# Interface mutations in a minibinder against FliT

The target is the flagellar protein FliT from Bacillaceae.

Target sequence: MNRLLPYRSLSLQLIELINTSSEEKRDEQIQEIERILEERQAVLANAIPPFSDEEKTTGLLLLGLEKQVTEKLSTIKRDIQKDIKQLQSKKQGNQAYVNPYQSLATDGYFYDKRK

Starting binder sequence: MSKLIKKSLKNFKFLLKMVADMVGSAKIGEKYKEVVAEIDSGEGDVEKIIKSITSFIKIIFKVAKKDDDDDEEEELKLLQ

Predicted starting complex, target first:
Amino acid sequence: MNRLLPYRSLSLQLIELINTSSEEKRDEQIQEIERILEERQAVLANAIPPFSDEEKTTGLLLLGLEKQVTEKLSTIKRDIQKDIKQLQSKKQGNQAYVNPYQSLATDGYFYDKRK
Amino acid sequence: MSKLIKKSLKNFKFLLKMVADMVGSAKIGEKYKEVVAEIDSGEGDVEKIIKSITSFIKIIFKVAKKDDDDDEEEELKLLQ
């Protein structure tokens, strides 16, 4: 009857997955997130207008859940981007002479910041 | 990860439209169009999109509060 209840259930599962999964197993976390997002899309594909009043009320509540989902995904994206930047910085430091300005650049990239 | 966020935002657009149609307010309809345009712009700035969506949700709850100032947040919890 309420075609959005499966979407709500999947959204709660997604939030729980993100809250309980380890950052050390990021690839597995992302795969599970993708699986749940795909299942949610399938539920919405079957939810064809018109909607009942119950479905509309559920949709309003789902906006709050969807905001949480989007916020959590954005946090994961930022964490991954930070991890990539840290790895890139370590690679540049470990390959100090790949950049011919590296011995100057440790302090030298501050030459423009004498302001 | 950007691919997954785009999938989530596609579902978000569907929910936004459903709620905008449910409310039927011209103000909500205009805000919905603004949020959808930001999602569709493809800038990929998820934080900006989340702020727009948060604004939309706040306006919806403000409109719902006008009709019933009591316990709208508690009713939403009960409906979950």

All structures and effects described here are computed predictions rather than measurements, and real binding may differ.

## Binder helix 1

Round 1 tests Met18→Ile in binder helix 1, where methionine touches target Leu4, Phe51 and Gly59. The mutation is predicted to improve binding, and this design becomes the current lead. Isoleucine keeps target Phe51 and trades the other two contacts for Leu44. A shorter, less flexible hydrophobic side chain may settle more readily into this nonpolar patch.

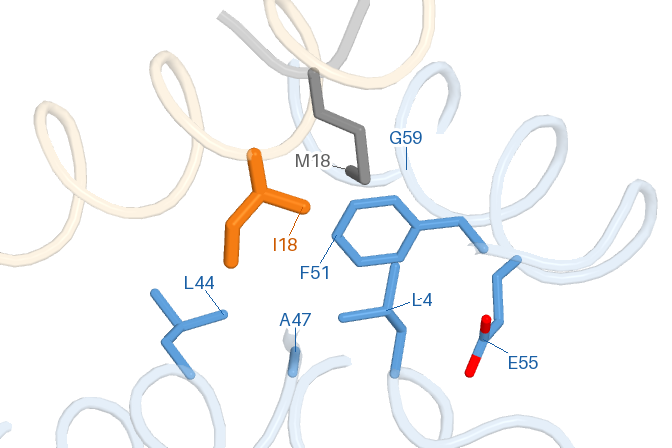
Met18→Ile, with the old side chain in gray, the new one in orange and target residues, including Leu4, Leu44, Phe51 and Gly59, in blue. Only one of the repeated predictions is pictured each time, with dashes for its possible hydrogen bonds; the discussion ignores those that don't recur across predictions.

Round 2 introduces Lys7→Met/Ser8→His. The lysine forms salt bridges with target Glu34 and Glu38, and the serine hydrogen-bonds to target Thr70. Predicted binding is about the same, so the lead stands. Met7 lies against target Leu37 and Glu38, while His8 hydrogen-bonds to target Arg40, Thr70 and the Glu66 backbone. These gains may merely offset the lost salt bridges.

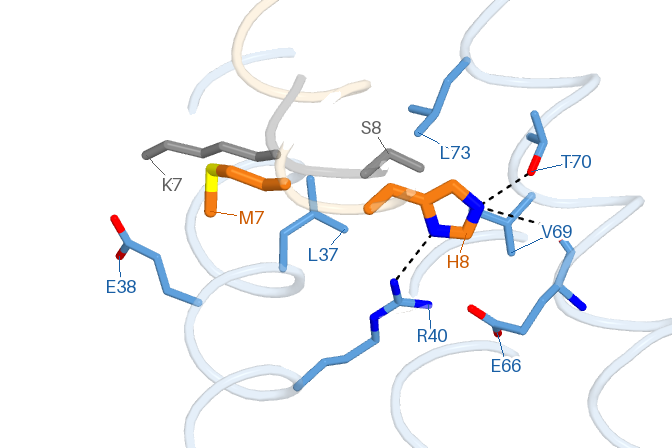
Lys7→Met/Ser8→His with target Leu37, Glu38, Arg40, Glu66 and Thr70.

In round 3, Phe12→Arg replaces a ring that rests against target Glu66 and Lys67. The variant is a far poorer predicted binder and is dropped. Arginine makes a salt bridge with target Glu66 and a hydrogen bond to Thr70, but binder Lys7, Ser8 and Leu16 each lose an interaction. Fitting a long, charged side chain here probably costs more, in shed water and disturbed neighbors, than the ion pair returns.

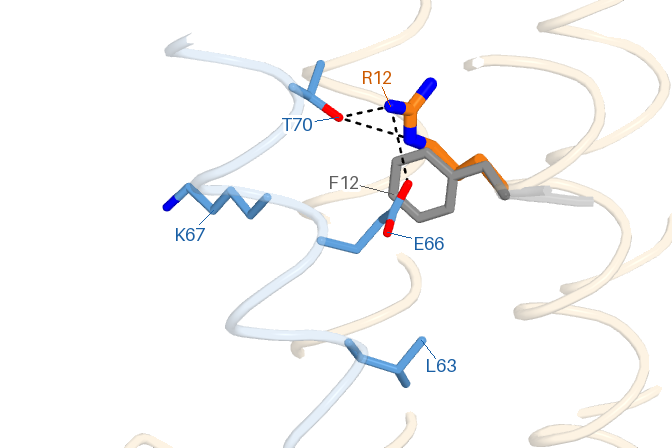
Phe12→Arg with target Leu63, Glu66, Lys67 and Thr70.

Round 4 makes Lys10→His at a position that only grazes target Gln41. The predicted stability of the complex is essentially unchanged, and lysine stays. Histidine hydrogen-bonds to that glutamine, but a bond at the interface rim may do little more than replace one with water.

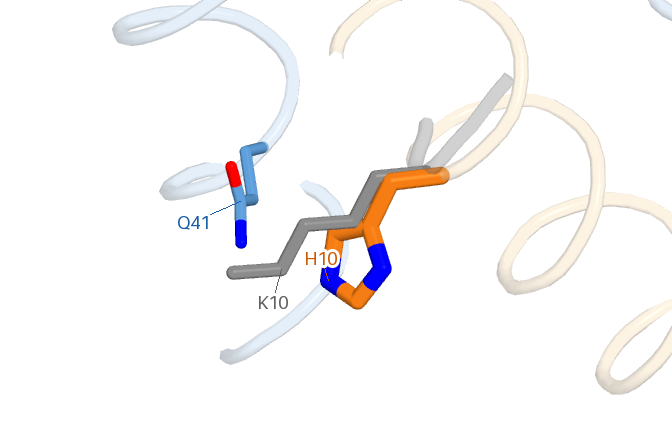
Lys10→His beside target Gln41.

## Binder helix 4, the target Glu66 region and the binder N-terminus

Round 5 tests Glu73→Leu in binder helix 4, where the glutamate has no lasting contact with the target. The mutation is predicted to be neutral and is not kept. Leucine finds no partner either, which likely explains the result.

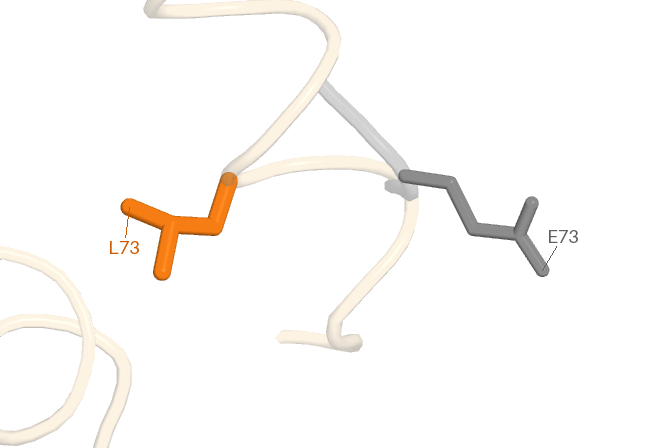
Glu73→Leu, with the old binder overlaid on the new pose and no target residue near enough to draw.

Round 6 combines Phe12→Thr/Ile60→Val. Binder Phe12 contacts target Glu66 and Lys67, while Ile60 in helix 3 only brushes target Leu60 and Leu63. Together the mutations are predicted to stabilize the complex, and both enter the current lead. Thr12 hydrogen-bonds to target Glu66 through both side chain and backbone, and Val60 settles against target Leu63. A compact, uncharged donor may suit this glutamate better than phenylalanine or arginine does, although the two mutations' contributions cannot be separated.

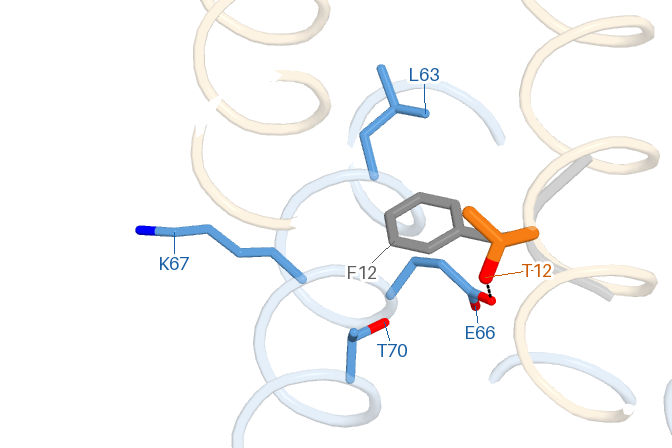
Phe12→Thr with target Leu63, Glu66, Lys67 and Thr70.

Round 7 brings Leu4→Pro/Leu76→Gln. Binder Leu4 touches target Ile30, Ile33 and Glu34, whereas Leu76 in helix 4 lies outside the interface. The result is a better predicted binder and becomes the current lead. Pro4 retains only target Ile30 and Gln76 has no steady partner, but binder Lys3 now reaches target Glu34 and binder Asn11 hydrogen-bonds to target Arg40. Proline may suit the start of the helix and glutamine an exposed surface, but the contacts alone do not explain the gain.

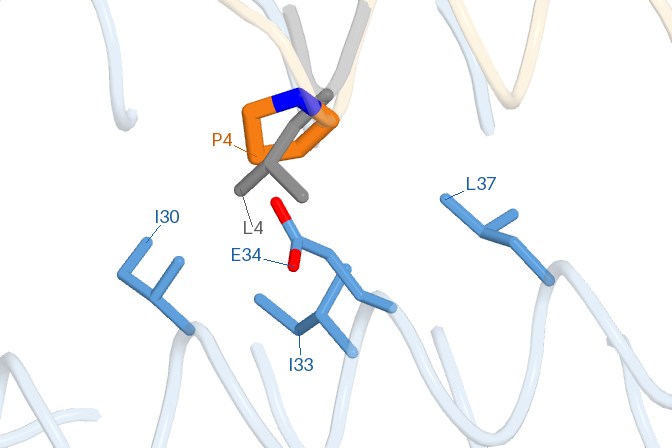
Leu4→Pro with target Ile30, Ile33, Glu34 and Leu37.

In round 8, Lys3→Leu alters the residue now leaning on target Glu34. Predicted binding holds level, and the lead is retained. Leucine scarcely reaches the glutamate, suggesting that this contact contributes little.

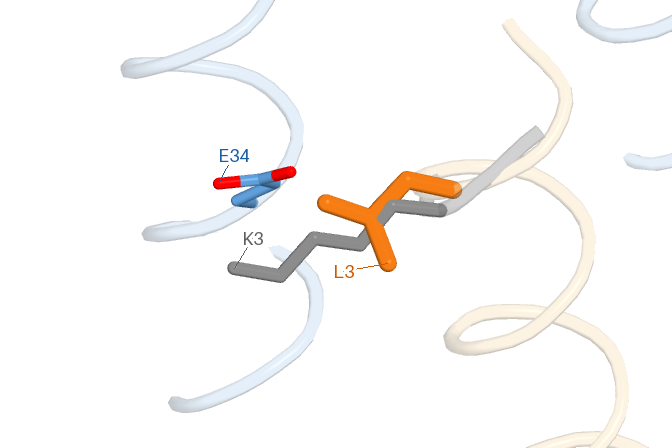
Lys3→Leu beside target Glu34.

## The target surfaces around Leu37 and Leu63

Round 9 pairs Ser8→His/Glu73→Leu. Binder Ser8 now touches target Leu37 and hydrogen-bonds to Arg40, while binder Glu73 remains away from the target. The pair is predicted neither to improve nor to impair binding, and is set aside. Histidine keeps serine's partners and adds target Glu66, Val69, Thr70 and Leu73; the new leucine adds none. As in round 2, a wider footprint brings no evident benefit, perhaps because burying the polar ring has its own cost.

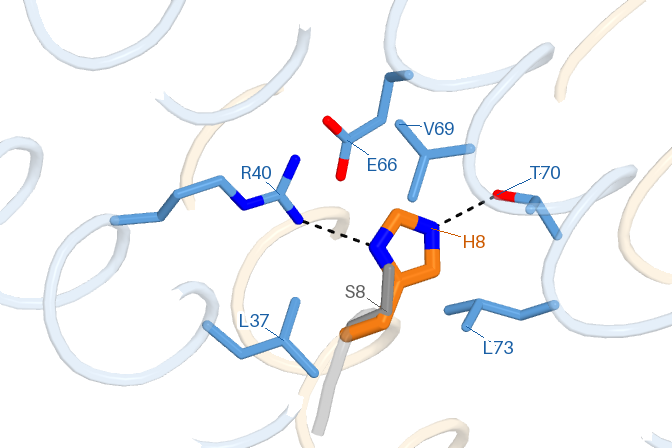
Ser8→His with target Leu37, Arg40, Glu66, Val69, Thr70 and Leu73.

Round 10 tests Ser8→Tyr/Ile57→Glu, changing the same serine and a helix 3 isoleucine that contacts target Leu63. This combination is predicted to impair binding and is discarded. Tyr8 spreads from target Leu37 to Leu73, while binder Ile5 loses target Leu73 and Lys77. Glu57 gains a salt bridge with target Lys67 but remains against Leu63. Crowding by the tyrosine, a charge on a hydrophobic surface, or both could be responsible.

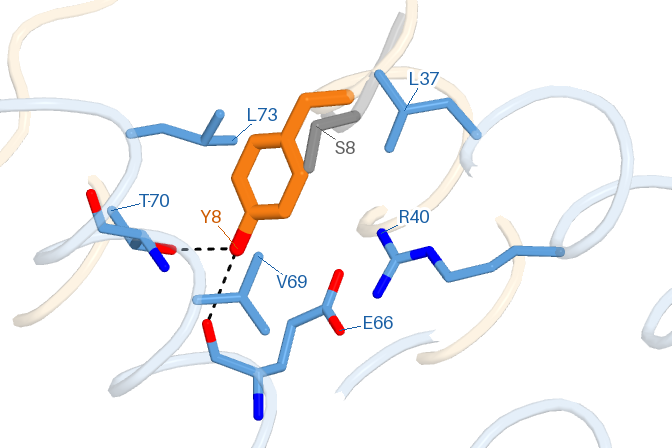
Ser8→Tyr with target Leu37, Arg40, Glu66, Val69, Thr70 and Leu73.

Round 11 applies Lys7→Arg/Phe56→Leu. The lysine touches target Leu37 and pairs with Glu38, and the helix 3 phenylalanine meets target Leu63. The mutations are predicted to destabilize the complex, so neither is kept. Arg7 preserves lysine's interactions, whereas Leu56 no longer holds contact with the target. Lost cover over target Leu63 is the likelier cause, though it is not tested alone.

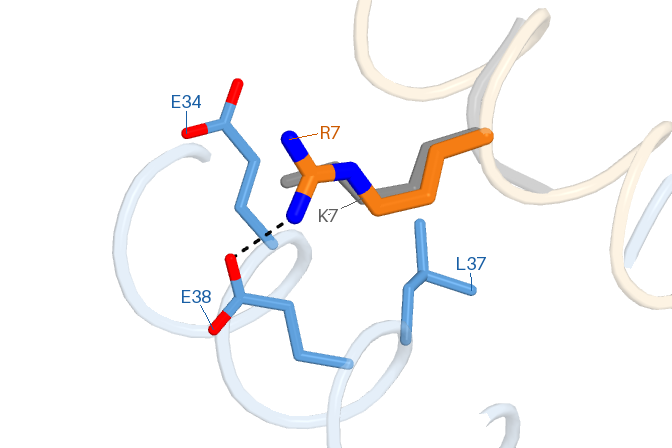
Lys7→Arg with target Glu34, Leu37 and Glu38.

## Binder loops and the faces of helices 1 and 3

In round 12, Asp45→Pro/Ser55→Asp changes a loop residue and a helix 3 residue, neither of which engages the target. The variant is a comparable predicted binder, and the lead stands. Both replacements also stay off the interface, consistent with the lack of effect.

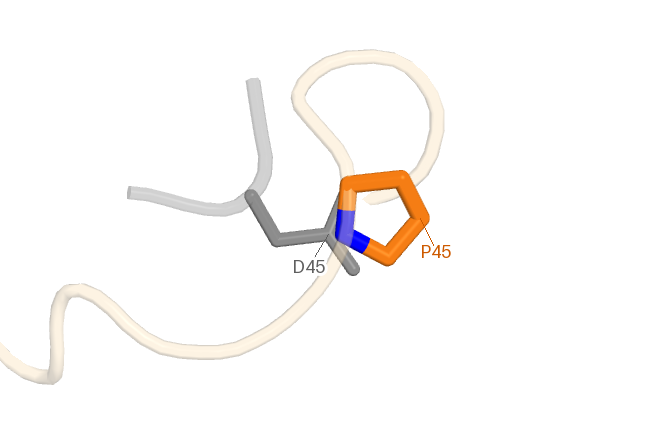
Asp45→Pro, with no target residue close enough to show.

Round 13 tests Lys10→Gln, again at the residue skimming target Gln41. Predicted binding is similar, and the mutation is not adopted. Glutamine makes no persistent contact, so with round 4 this suggests that the position matters little.

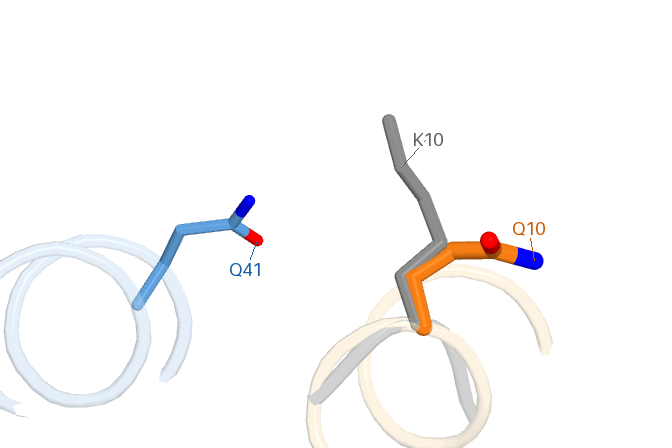
Lys10→Gln with target Gln41.

Round 14 introduces Val19→Ala/Ile53→Val. Binder Val19 sits against target Gly59 and Leu63, and Ile53 in helix 3 lightly touches target Lys67 and Thr70. No clear change in stability is predicted, and the lead remains. The binder shifts, bringing Ala19 to target Leu60 and Val53 to target Leu63. This repositioning may compensate for the smaller side chains.

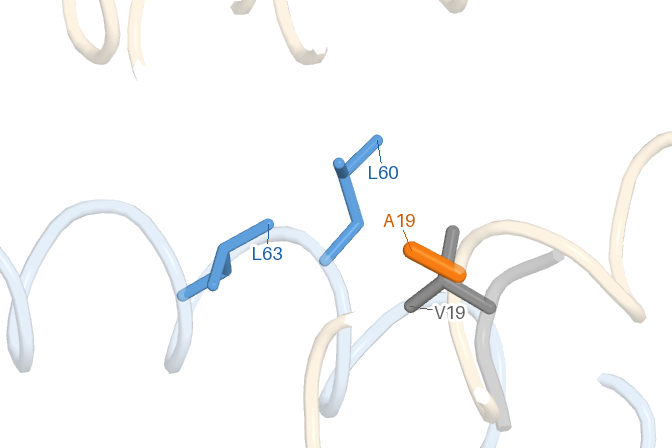
Val19→Ala with target Leu60 and Leu63, the old binder overlaid on the new pose.

Round 15 makes Ser25→Asp at a binder loop position with no steady target partner. The variant binds about as well in the prediction and is not carried forward. Aspartate likewise makes no lasting contact, so its charge probably faces solvent.

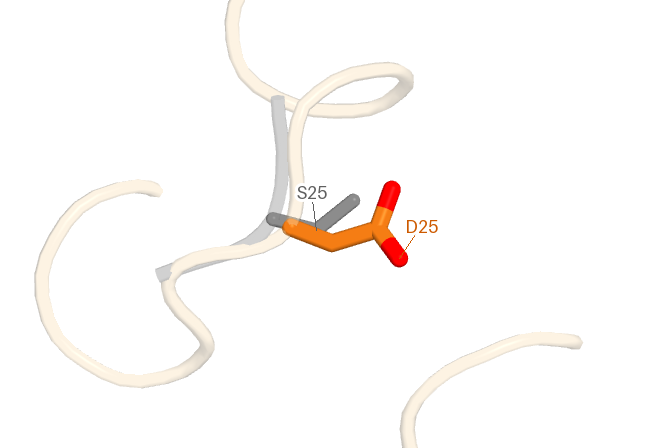
Ser25→Asp, with no target residue within drawing range.

Round 16 combines Ile5→Met/Ile57→Thr. Binder Ile5 contacts target Leu73 and Lys77, and binder Ile57 contacts target Leu63. Predicted binding stays about even, leaving the lead in place. Met5 lies along target Thr70, Leu73 and Ser74, and Thr57 still meets Leu63. Threonine, uncharged and branched like isoleucine, may be an easier substitute than the glutamate of round 10.

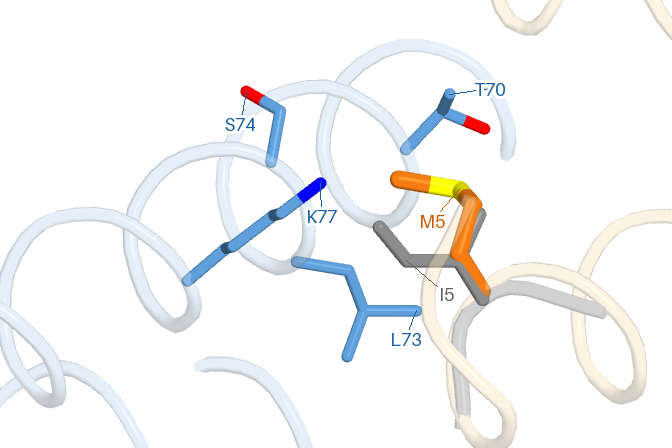
Ile5→Met with target Thr70, Leu73, Ser74 and Lys77.

Round 17 tests Leu15→Gln/Ile50→Phe. Binder Leu15 sits among target Tyr7, Leu44, Leu62 and Glu66, and Ile50 in helix 3 touches target Lys67, Thr70 and Glu71. The pair is predicted to impair binding severely and is rejected. Gln15 hydrogen-bonds to the target Leu62 backbone but loses Tyr7 and Leu44, while Phe50 keeps isoleucine's partners. A polar amide in a hydrophobic pocket is the likelier cause, although the bulk of Phe50 may contribute.

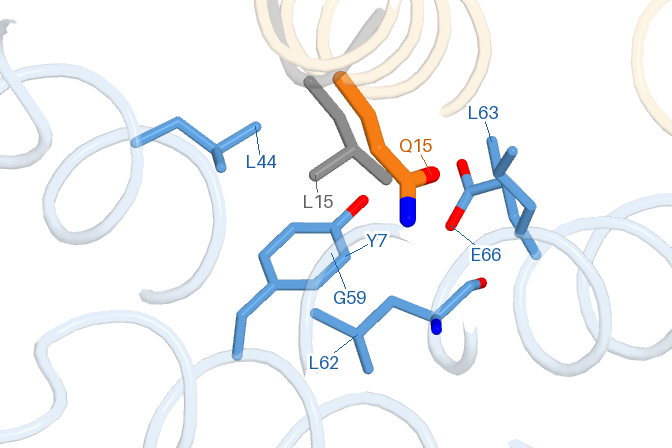
Leu15→Gln with target Tyr7, Leu44, Leu62, Leu63 and Glu66.

## The interface as a whole

The best design is the lead from round 7, carrying Leu4→Pro/Phe12→Thr/Met18→Ile/Ile60→Val/Leu76→Gln. It is a far better predicted binder than the starting design, and its interface is modelled with confidence.

Final binder sequence: MSKPIKKSLKNTKFLLKIVADMVGSAKIGEKYKEVVAEIDSGEGDVEKIIKSITSFIKIVFKVAKKDDDDDEEEEQKLLQ

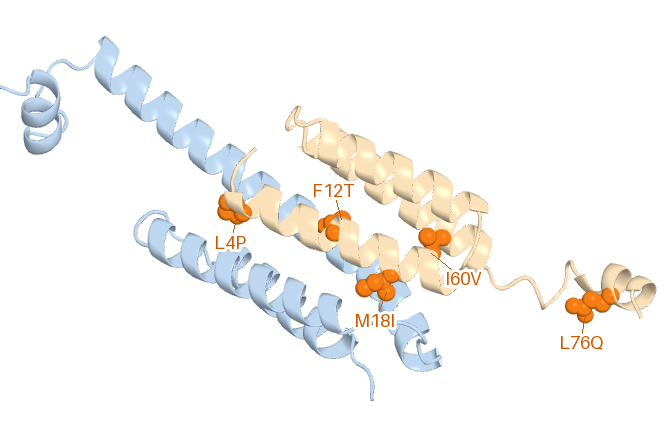
The final complex, with the target in pale blue, the binder in pale orange and the mutated side chains as orange spheres.

The predictions favor a hydrophobic face on binder helix 1, with Phe14, Leu15, Ile18 and Met22 covering target Tyr7, Leu44, Phe51 and Leu62. Isoleucine at position 18 is the only gain traced to a single mutation. Target Leu63 appears to want largely nonpolar cover, supplied by binder Leu16, Val19, Phe56, Ile57 and Val60.

Around this core, the favored design has a small hydrogen-bond donor at binder position 12 facing target Glu66, and proline at position 4. Binder Ser8 and Asn11 hydrogen-bond to target Arg40, while binder Lys7 and Glu47 pair with target Glu38 and Arg78, respectively.

The predictions argue most directly against arginine at binder position 12. With less certainty, because the mutations come in pairs, they disfavor a polar residue at 15, a smaller one at 56, and tyrosine at 8 together with glutamate at 57. Extra contacts from histidine at 8 or 10, and changes confined to positions outside the interface, bring no predicted gain.